# Binder notes: a charged, aromatic site on a bacterial ATPase

The target is a bacterial ATPase, or possibly one domain of it. The site poses a mixed chemical problem. One side is a strand-and-loop surface with an exposed aromatic ring, a proline and glycines, edged by charged residues. The other is a helical face where acids and a base sit near small residues. A binder has to cover greasy patches without leaving charges badly matched. The structures and the changes in binding described here are all computed, not measured.

Target sequence: MHVIQPAPVRKAVTVRADQERAFDIFVSAMGDWWLKSHSLTTSGQKTVVVEPFAGGRWYEIGNSGEEKQWGRVLACERPRRILFAWQLNADWVFDPDFRTEVEVTFEPTTDGGTMVLLEHRDIGNYGDKASEARAALDSEGGWAGLLAAFAAKAA

The binder is an 80-residue miniprotein with three helices.

Starting binder sequence: MPFSFASIKAAYDEMKRTSSREEVLEYLKNYIKWLEEIAARLKSGRPTEGDRRIVRNDMDDSPEKLLEFVKELLEELESE

In silico complex, binder last:
Amino acid sequence: MHVIQPAPVRKAVTVRADQERAFDIFVSAMGDWWLKSHSLTTSGQKTVVVEPFAGGRWYEIGNSGEEKQWGRVLACERPRRILFAWQLNADWVFDPDFRTEVEVTFEPTTDGGTMVLLEHRDIGNYGDKASEARAALDSEGGWAGLLAAFAAKAA
Amino acid sequence: MPFSFASIKAAYDEMKRTSSREEVLEYLKNYIKWLEEIAARLKSGRPTEGDRRIVRNDMDDSPEKLLEFVKELLEELESE
Repeated sequence: MHVIQPAPVRKAVTVRADQERAFDIFVSAMGDWWLKSHSLTTSGQKTVVVEPFAGGRWYEIGNSGEEKQWGRVLACERPRRILFAWQLNADWVFDPDFRTEVEVTFEPTTDGGTMVLLEHRDIGNYGDKASEARAALDSEGGWAGLLAAFAAKAA
Repeated sequence: MPFSFASIKAAYDEMKRTSSREEVLEYLKNYIKWLEEIAARLKSGRPTEGDRRIVRNDMDDSPEKLLEFVKELLEELESE
């Protein structure tokens, strides 16, 4: 019996920032553009941290100092590419044994800007919740809204 | 204790419980390399846009003190 796997979520934005600046805003300034409404903290999001190396953490810090881990970095090839493990399960709880992948690439455009492509893969790992998880991630309140916020910062 | 000191200490303690020694050593070495790169860019007057945000918000304006702290964690682990 063949199980139909959910398609990856793919989103793209084009920004005026050059490749290095677009990468650095995405990765090293994520707390400046990540939508605070998407925070898992109870005290409100103070910032988001990406440790930009293989094995690094991907997490947010709340105003109380609380931390909520979202995953880790699997690969970081500044300024062209970063690959994250997204380890928030269907209940939006960090699970070190749960993993999907988010790849973000930064391709220079001929006018000096950058095309930023995001792909969220392995959504089938959500099992019975995969369709629901994909719908949330694909929605205007999911990656599309987050990338729009990034693009506004990288204009 | 600055957020970044508490954060890395908590991560180190958790990884010692949940990961191999080799994985924790590699994590600390990569963290040190990352901090050294930030410090070098700051000293050369060529910080990236993210470098200044991280230092101001995450490292309490002292990447050098954080680097020293993480090196102490690495020395502790290597002695075990």

In the starting model, the binder's Tyr27, Asn30, Tyr31 and Trp34, all on helix 2, cover the target's Phe53 and its neighbours. Phe3, in the N-terminal loop, lies against the target's Lys46, Ile61 and Gly65. On helix 1, Ser7 hydrogen-bonds to the target's Arg57, Tyr59 and Glu67. On helix 3, Glu49 and Arg53 pair with the target's Arg21 and Asp32.

## Helix 3 and helix 1

Step 1 is Glu49→Gln, at the start of helix 3. It is expected to be a far weaker binder, so Glu49 stays. Glu49 forms a salt bridge with the target's Arg21 and touches Ile25; Gln49 instead rests against Asp32. Gln is close in size but neutral, so losing the charge pairing is a likely reason. The whole pose also shifts, and Ser7 loses its bonds to Arg57 and Tyr59.

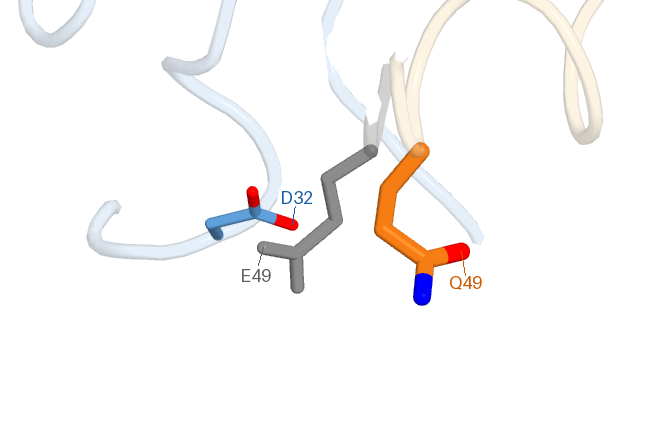
Glu49→Gln near the target's Asp32, with the old binder laid onto the new pose; the old side chain is gray, the new one orange and the target blue. The close-ups each come from a single predicted structure, whose polar contacts are dashed; the text goes by what most predictions agree on, which may be fewer bonds.

Step 2 is Ala11→Leu, on helix 1. This mutation is predicted to bind worse than the best design so far, which keeps Ala11. Both side chains touch the target's Arg57, but with Leu the nearby Ser7 loses its hydrogen bond to Tyr59. The extra bulk probably costs more here than it adds.

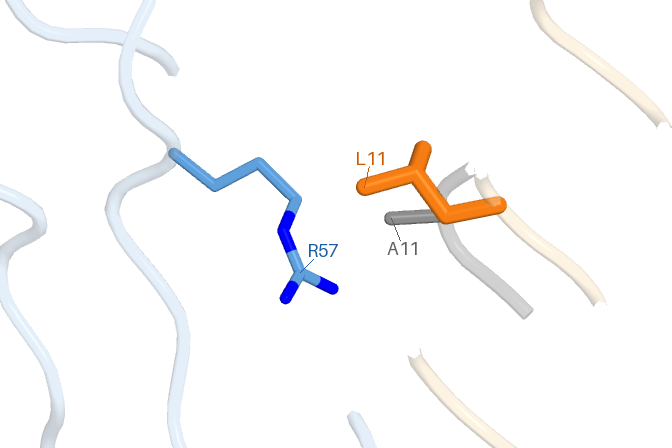
Ala11→Leu beside the target's Arg57.

Step 3 is Arg53→Lys, on helix 3. It scores level with the best design so far, and Arg53 is kept. Arg53 has a salt bridge to the target's Asp32, a hydrogen bond to Thr47 and contact with Ala29 and Gly31. Lys53 keeps the salt bridge and the Gly31 contact but loses the rest. The retained positive charge plausibly explains the small effect.

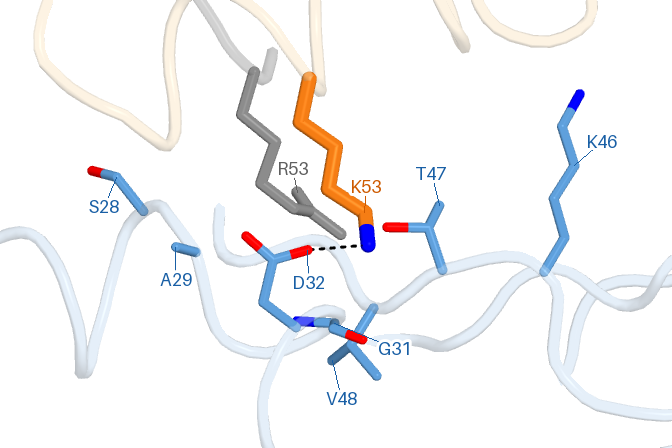
Arg53→Lys near the target's Ala29, Gly31, Asp32 and Thr47.

## Helix 2 and the N-terminal loop

Step 4 joins Phe3→Met with Tyr27→Arg. The pair is predicted to bind far worse and is dropped. Phe3 sits on the target's Lys46, Ile61 and Gly65, while Tyr27 hydrogen-bonds to Glu51 and Arg57 and covers Phe53 and Gly55. The model gives no dependable placement for either replacement, so the contacts cannot say which mutation does the harm.

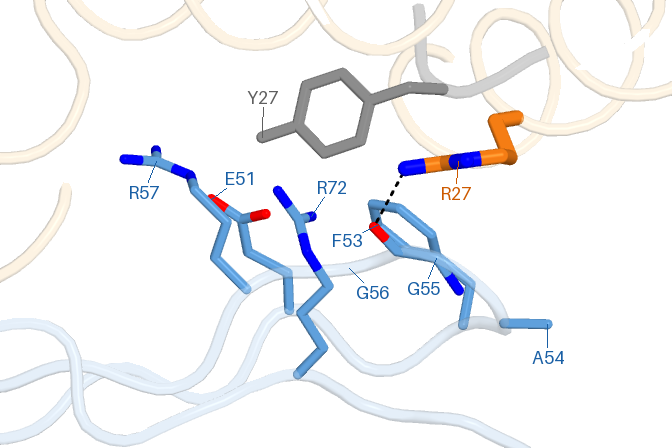
Tyr27→Arg among the target's Glu51, Phe53, Gly55 and Arg57.

Step 5 tries Tyr27→Asn together with Arg53→Lys. It scores far below the best design so far, and neither mutation is kept. Asn27 touches only the target's Gly55, where it also bonds to the backbone; the contacts with Glu51, Phe53 and Arg57 are gone. Lys53 still pairs with Asp32. Since Arg53→Lys alone changes little, suspicion falls on the loss of the Tyr27 ring, though the pose also shifts.

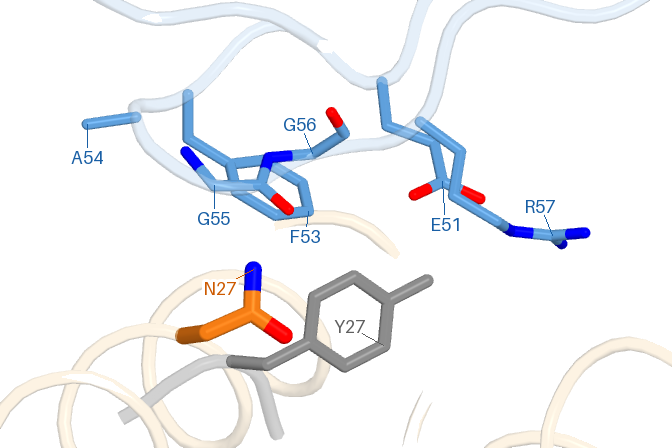
Tyr27→Asn near the target's Glu51, Phe53, Gly55 and Arg57.

Step 6 changes two neighbours on helix 2, Asn30→His and Tyr31→Trp. Together they are expected to make a weaker binder, and the best design so far stands. His30 keeps Asn30's contact with the target's Phe53 and adds Ala54, including a bond to its backbone. Trp31 touches the same Glu51 and Phe53 as Tyr31. The local contacts therefore do not explain the result; elsewhere, the pose shifts and Ser7 loses Tyr59.

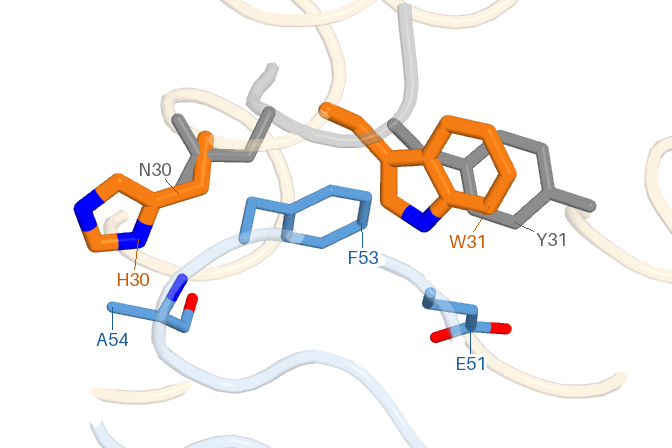
Asn30→His and Tyr31→Trp around the target's Glu51, Phe53 and Ala54.

Step 7 is Phe3→Tyr, in the N-terminal loop. There is next to no predicted change, and Phe3 remains. Tyr3 stays on the target's Ile61 and Gly65, swaps Lys46 for Glu67 and hydrogen-bonds to Glu67. The ring is preserved, and the new polar contact brings no visible gain.

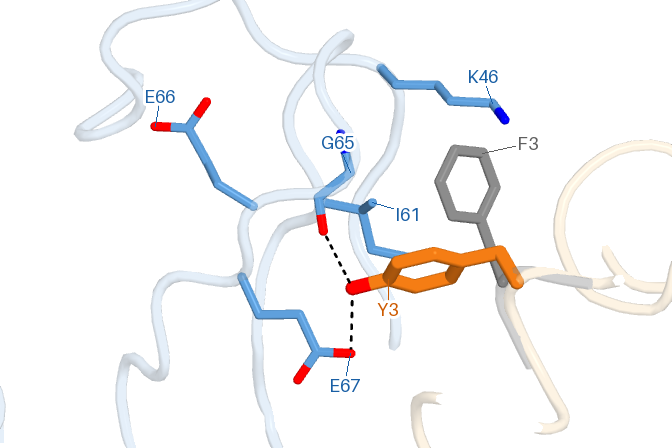
Phe3→Tyr near the target's Lys46, Ile61, Gly65 and Glu67.

Step 8 combines Asn30→Tyr on helix 2 with Glu49→Leu on helix 3. This double mutant is predicted to bind far worse, so both original residues stay. Asn30 normally touches the target's Phe53, and Glu49 pairs with Arg21. Neither new side chain is placed reliably. Leu cannot replace the lost negative charge, which may contribute, but Asn30→Tyr is not separated from it.

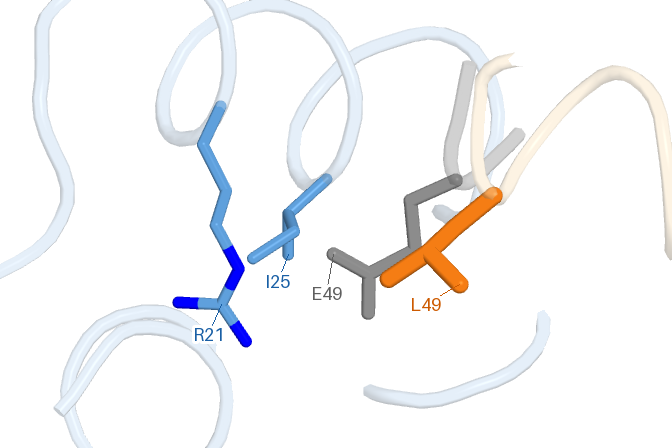
Glu49→Leu near the target's Arg21 and Ile25, with the variant laid onto the earlier design's pose.

## Across both sides of the site

Step 9 makes Ser7→Trp on helix 1 and Arg53→His on helix 3. Its score lies far below that of the best design so far, which is unchanged. Ser7 bonds to the target's Arg57, Tyr59 and Glu67; Trp7 only rests against Glu67. His53 retains hydrogen bonds to Asp32 and Thr47 but loses the salt bridge and the contact with Ala29. Both sites lose something, and the pair does not reveal which loss matters more.

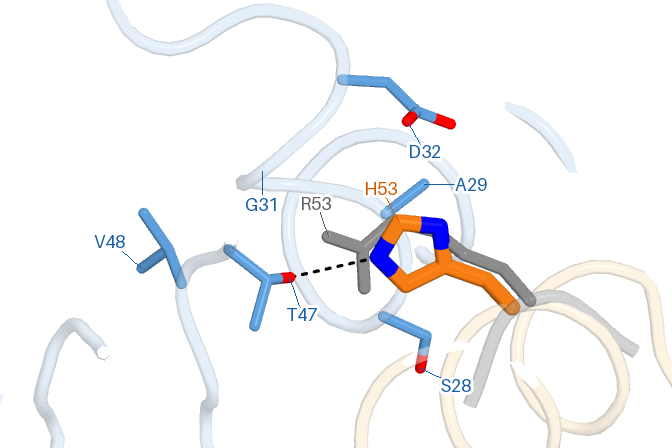
Arg53→His near the target's Ala29, Gly31, Asp32 and Thr47.

Step 10 brings in Tyr31→Arg and Arg53→Gly. The result is expected to be a far weaker binder, and it is set aside. Arg31 gains a salt bridge to the target's Glu51 and still touches Phe53, but it also sits near Arg57, a like charge. Gly53 has no side chain to reach the target, so Arg53's contacts with Asp32 and its neighbours vanish. That loss is a plausible cause, but the two mutations are not tested apart.

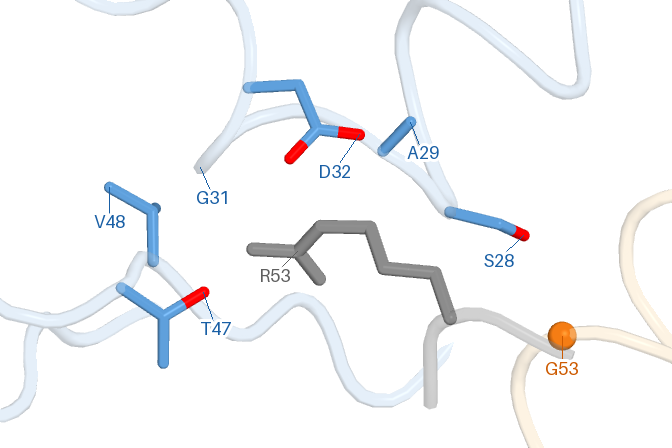
Arg53→Gly near the target's Ser28, Ala29, Asp32 and Thr47.

Step 11 is Tyr27→Trp, alone. It is predicted to bind far worse than the best design so far, so Tyr27 stays. Trp27 still covers the target's Phe53 and Gly55 and bonds to the backbone of Gly55, but Tyr27's hydrogen bonds to Glu51 and Arg57 disappear. Ser7 loses Arg57 and Tyr59 as well. An aromatic ring alone seems insufficient here; its size and polar contacts probably matter too.

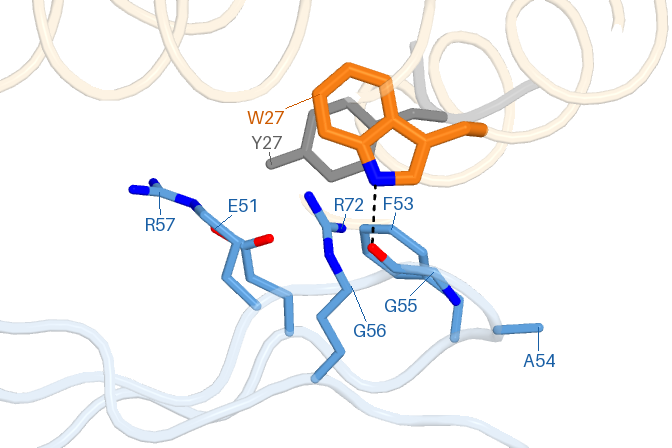
Tyr27→Trp among the target's Glu51, Phe53, Gly55 and Arg57.

Step 12 pairs Tyr27→Arg with Arg53→Tyr. The double mutant scores far below the best design so far and is not carried forward. Both positions hold important-looking contacts at the start, Tyr27 with the target's Glu51, Phe53 and Arg57, and Arg53 with Asp32. Neither replacement has a trustworthy position in the model, so no contact-based explanation is safe.

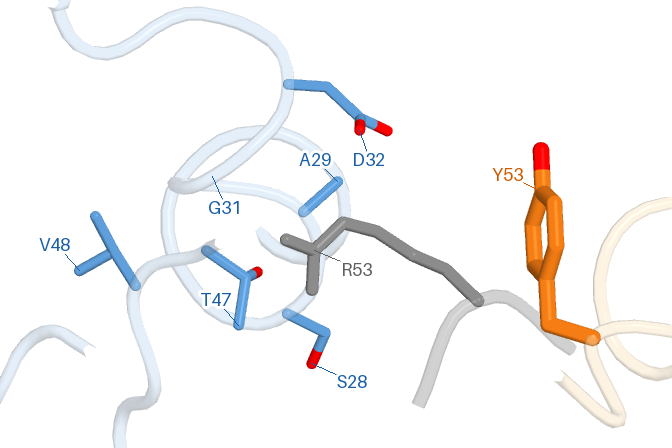
Arg53→Tyr near the target's Ala29, Asp32 and Thr47, with the variant laid onto the earlier design's pose.

## The loop before helix 3, and helix 1 again

Step 13 is Thr48→Ser, in the loop leading into helix 3. The predicted binding is about the same, and Thr48 is retained. Thr48 rests against the target's Asp24; Ser48 hydrogen-bonds to it instead, while Arg53 loses some contact with Asp32. Both residues are small and carry a hydroxyl, which fits the flat result.

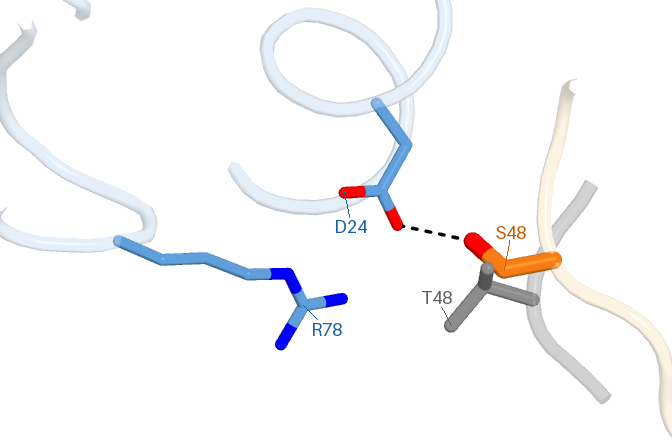
Thr48→Ser near the target's Asp24 and Arg78.

Step 14 places Ile8→Trp and Ala11→Asp on helix 1. Together they are predicted to bind far worse, and the best design so far keeps Ile8 and Ala11. Ile8 only grazes the target's Arg57, while Ala11 lies against it. The model is unsure where both new side chains go. An acid near Arg57 might look attractive, but this pair offers no support for it and does not isolate its effect.

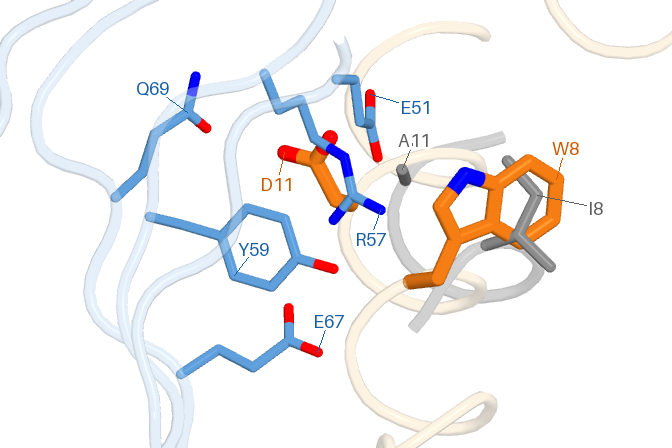
Ile8→Trp and Ala11→Asp near the target's Arg57, Tyr59 and Glu67, with the variant laid onto the earlier design's pose.

## Helix 2 over Pro52 and Phe53

Step 15 is Trp34→Phe, on helix 2. It is expected to be a stronger binder and becomes the best design so far. Trp34 covers the target's Glu51, Pro52 and Phe53; Phe34 keeps Pro52 and Phe53. The smaller ring may fit this patch better. The pose shifts too: Phe3 moves from Ile61 and Gly65 to Glu51 and Pro52, and Pro2 meets Val49.

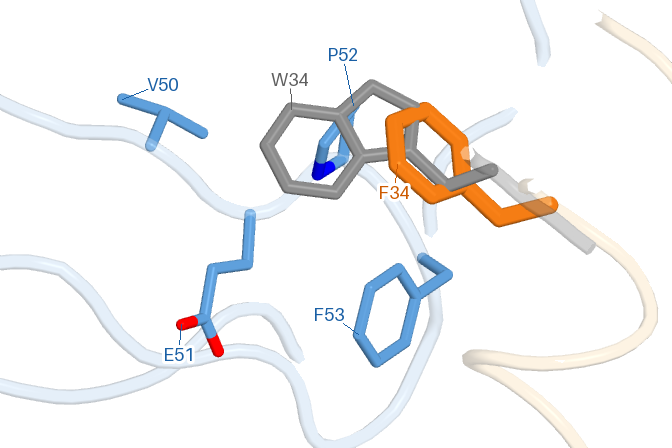
Trp34→Phe over the target's Glu51, Pro52 and Phe53.

## Helix 3 over the helical face

Step 16 adds Glu49→Asp to the Phe34 design. The mutation scores far below it, so Glu49 is kept. In the Phe34 design, Glu49 pairs with the target's Arg21 despite lying near Asp24, a like charge. Asp49 loses Arg21 and ends up close to Asp32, another acid. Its shorter side chain may make the pairing harder to hold in this setting, and the pose shifts again.

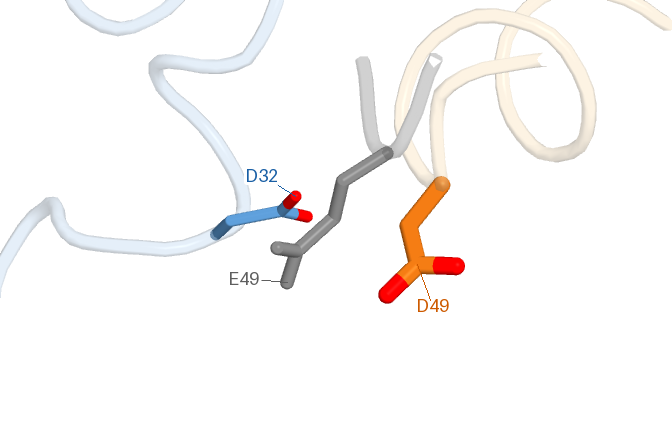
Glu49→Asp near the target's Asp32, with the old binder laid onto the new pose.

Step 17 again starts from the Phe34 design, with Glu49→Asp and Arg53→Phe together. The pair is predicted to bind better and becomes the best design so far. This time Asp49 keeps the salt bridge to the target's Arg21, and its backbone hydrogen-bonds to Asp24. Phe53 gives up Arg53's salt bridge to Asp32 but lies against Ser28, Ala29 and Asp32. The ring may suit the small residues there. Because Asp49 alone does poorly, the gain depends on the company it keeps; Phe53 alone is untested.

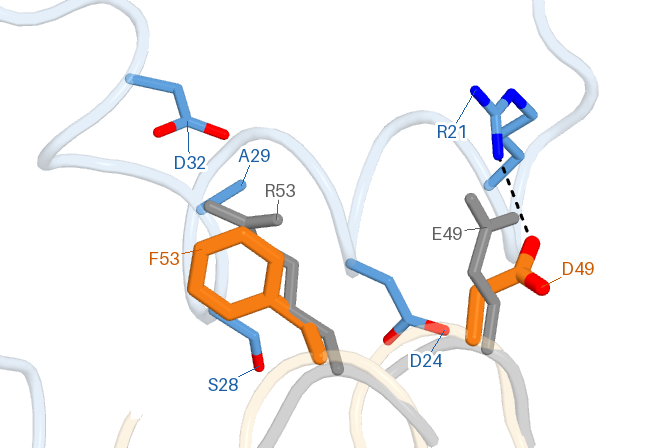
Glu49→Asp and Arg53→Phe near the target's Arg21, Asp24, Ser28, Ala29 and Asp32.

Step 18 builds on that design with Glu26→Arg on helix 2 and Phe53→Trp on helix 3. The score is about level, and the best design so far is unchanged. Residue 26 has no steady contact with the target before or after. Trp53 keeps Phe53's contacts with Ser28, Ala29 and Asp32 and adds a hydrogen bond to the backbone of Ser28. Keeping an aromatic ring on this patch plausibly explains the similar score.

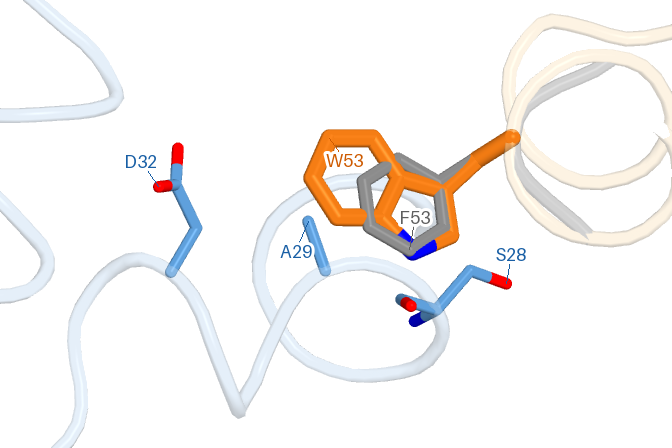
Phe53→Trp over the target's Ser28, Ala29 and Asp32.

The overall best is the design from step 17, carrying Trp34→Phe, Glu49→Asp and Arg53→Phe. It is predicted to bind far better than the start.

Final binder sequence: MPFSFASIKAAYDEMKRTSSREEVLEYLKNYIKFLEEIAARLKSGRPTDGDRFIVRNDMDDSPEKLLEFVKELLEELESE

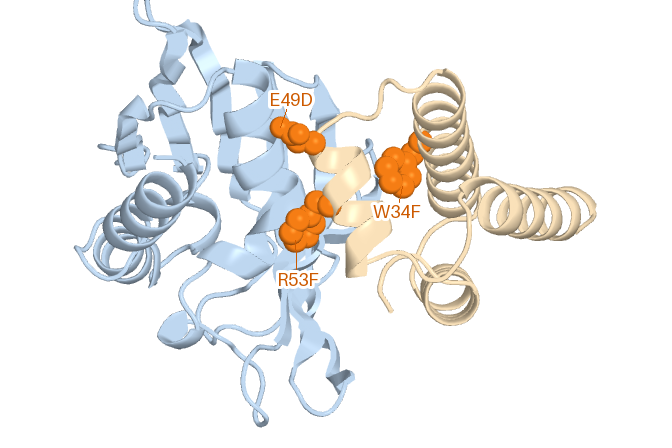
The whole final complex, with the target pale blue, the binder pale orange and the side chains that differ from the start shown as orange spheres.

## What this target wants from a binder

The predictions favor a helix 2 that lays aromatic rings over the target's Pro52 and Phe53. Position 34 prefers Phe to Trp. Position 27 favors Tyr, which combines ring contact with hydrogen bonding near Glu51; Trp fares far worse alone, and Asn and Arg fail only in combinations. Asn30 and Tyr31 are best left alone, although their replacements are never tested singly.

On helix 3, position 49 favors an acid facing the target's Arg21. Neutral Gln does badly, and Leu does so in a pair. Charge is not enough, however: Asp succeeds only alongside Phe53. Position 53 accepts either Arg or Lys facing Asp32 in the starting setting, and either Phe or Trp over Ser28 and Ala29 in the later one. Gly, His and Tyr appear only in losing pairs, so their own effects remain open.

On helix 1, position 11 favors small Ala over Leu beside Arg57, and Ser7 is a sensible polar residue to keep. In the loops, position 3 takes Phe or Tyr, and position 48 takes Thr or Ser. The main things to avoid are extra bulk on helix 1, loss of the acid facing Arg21, and judging a residue at position 49 without considering its neighbour at position 53.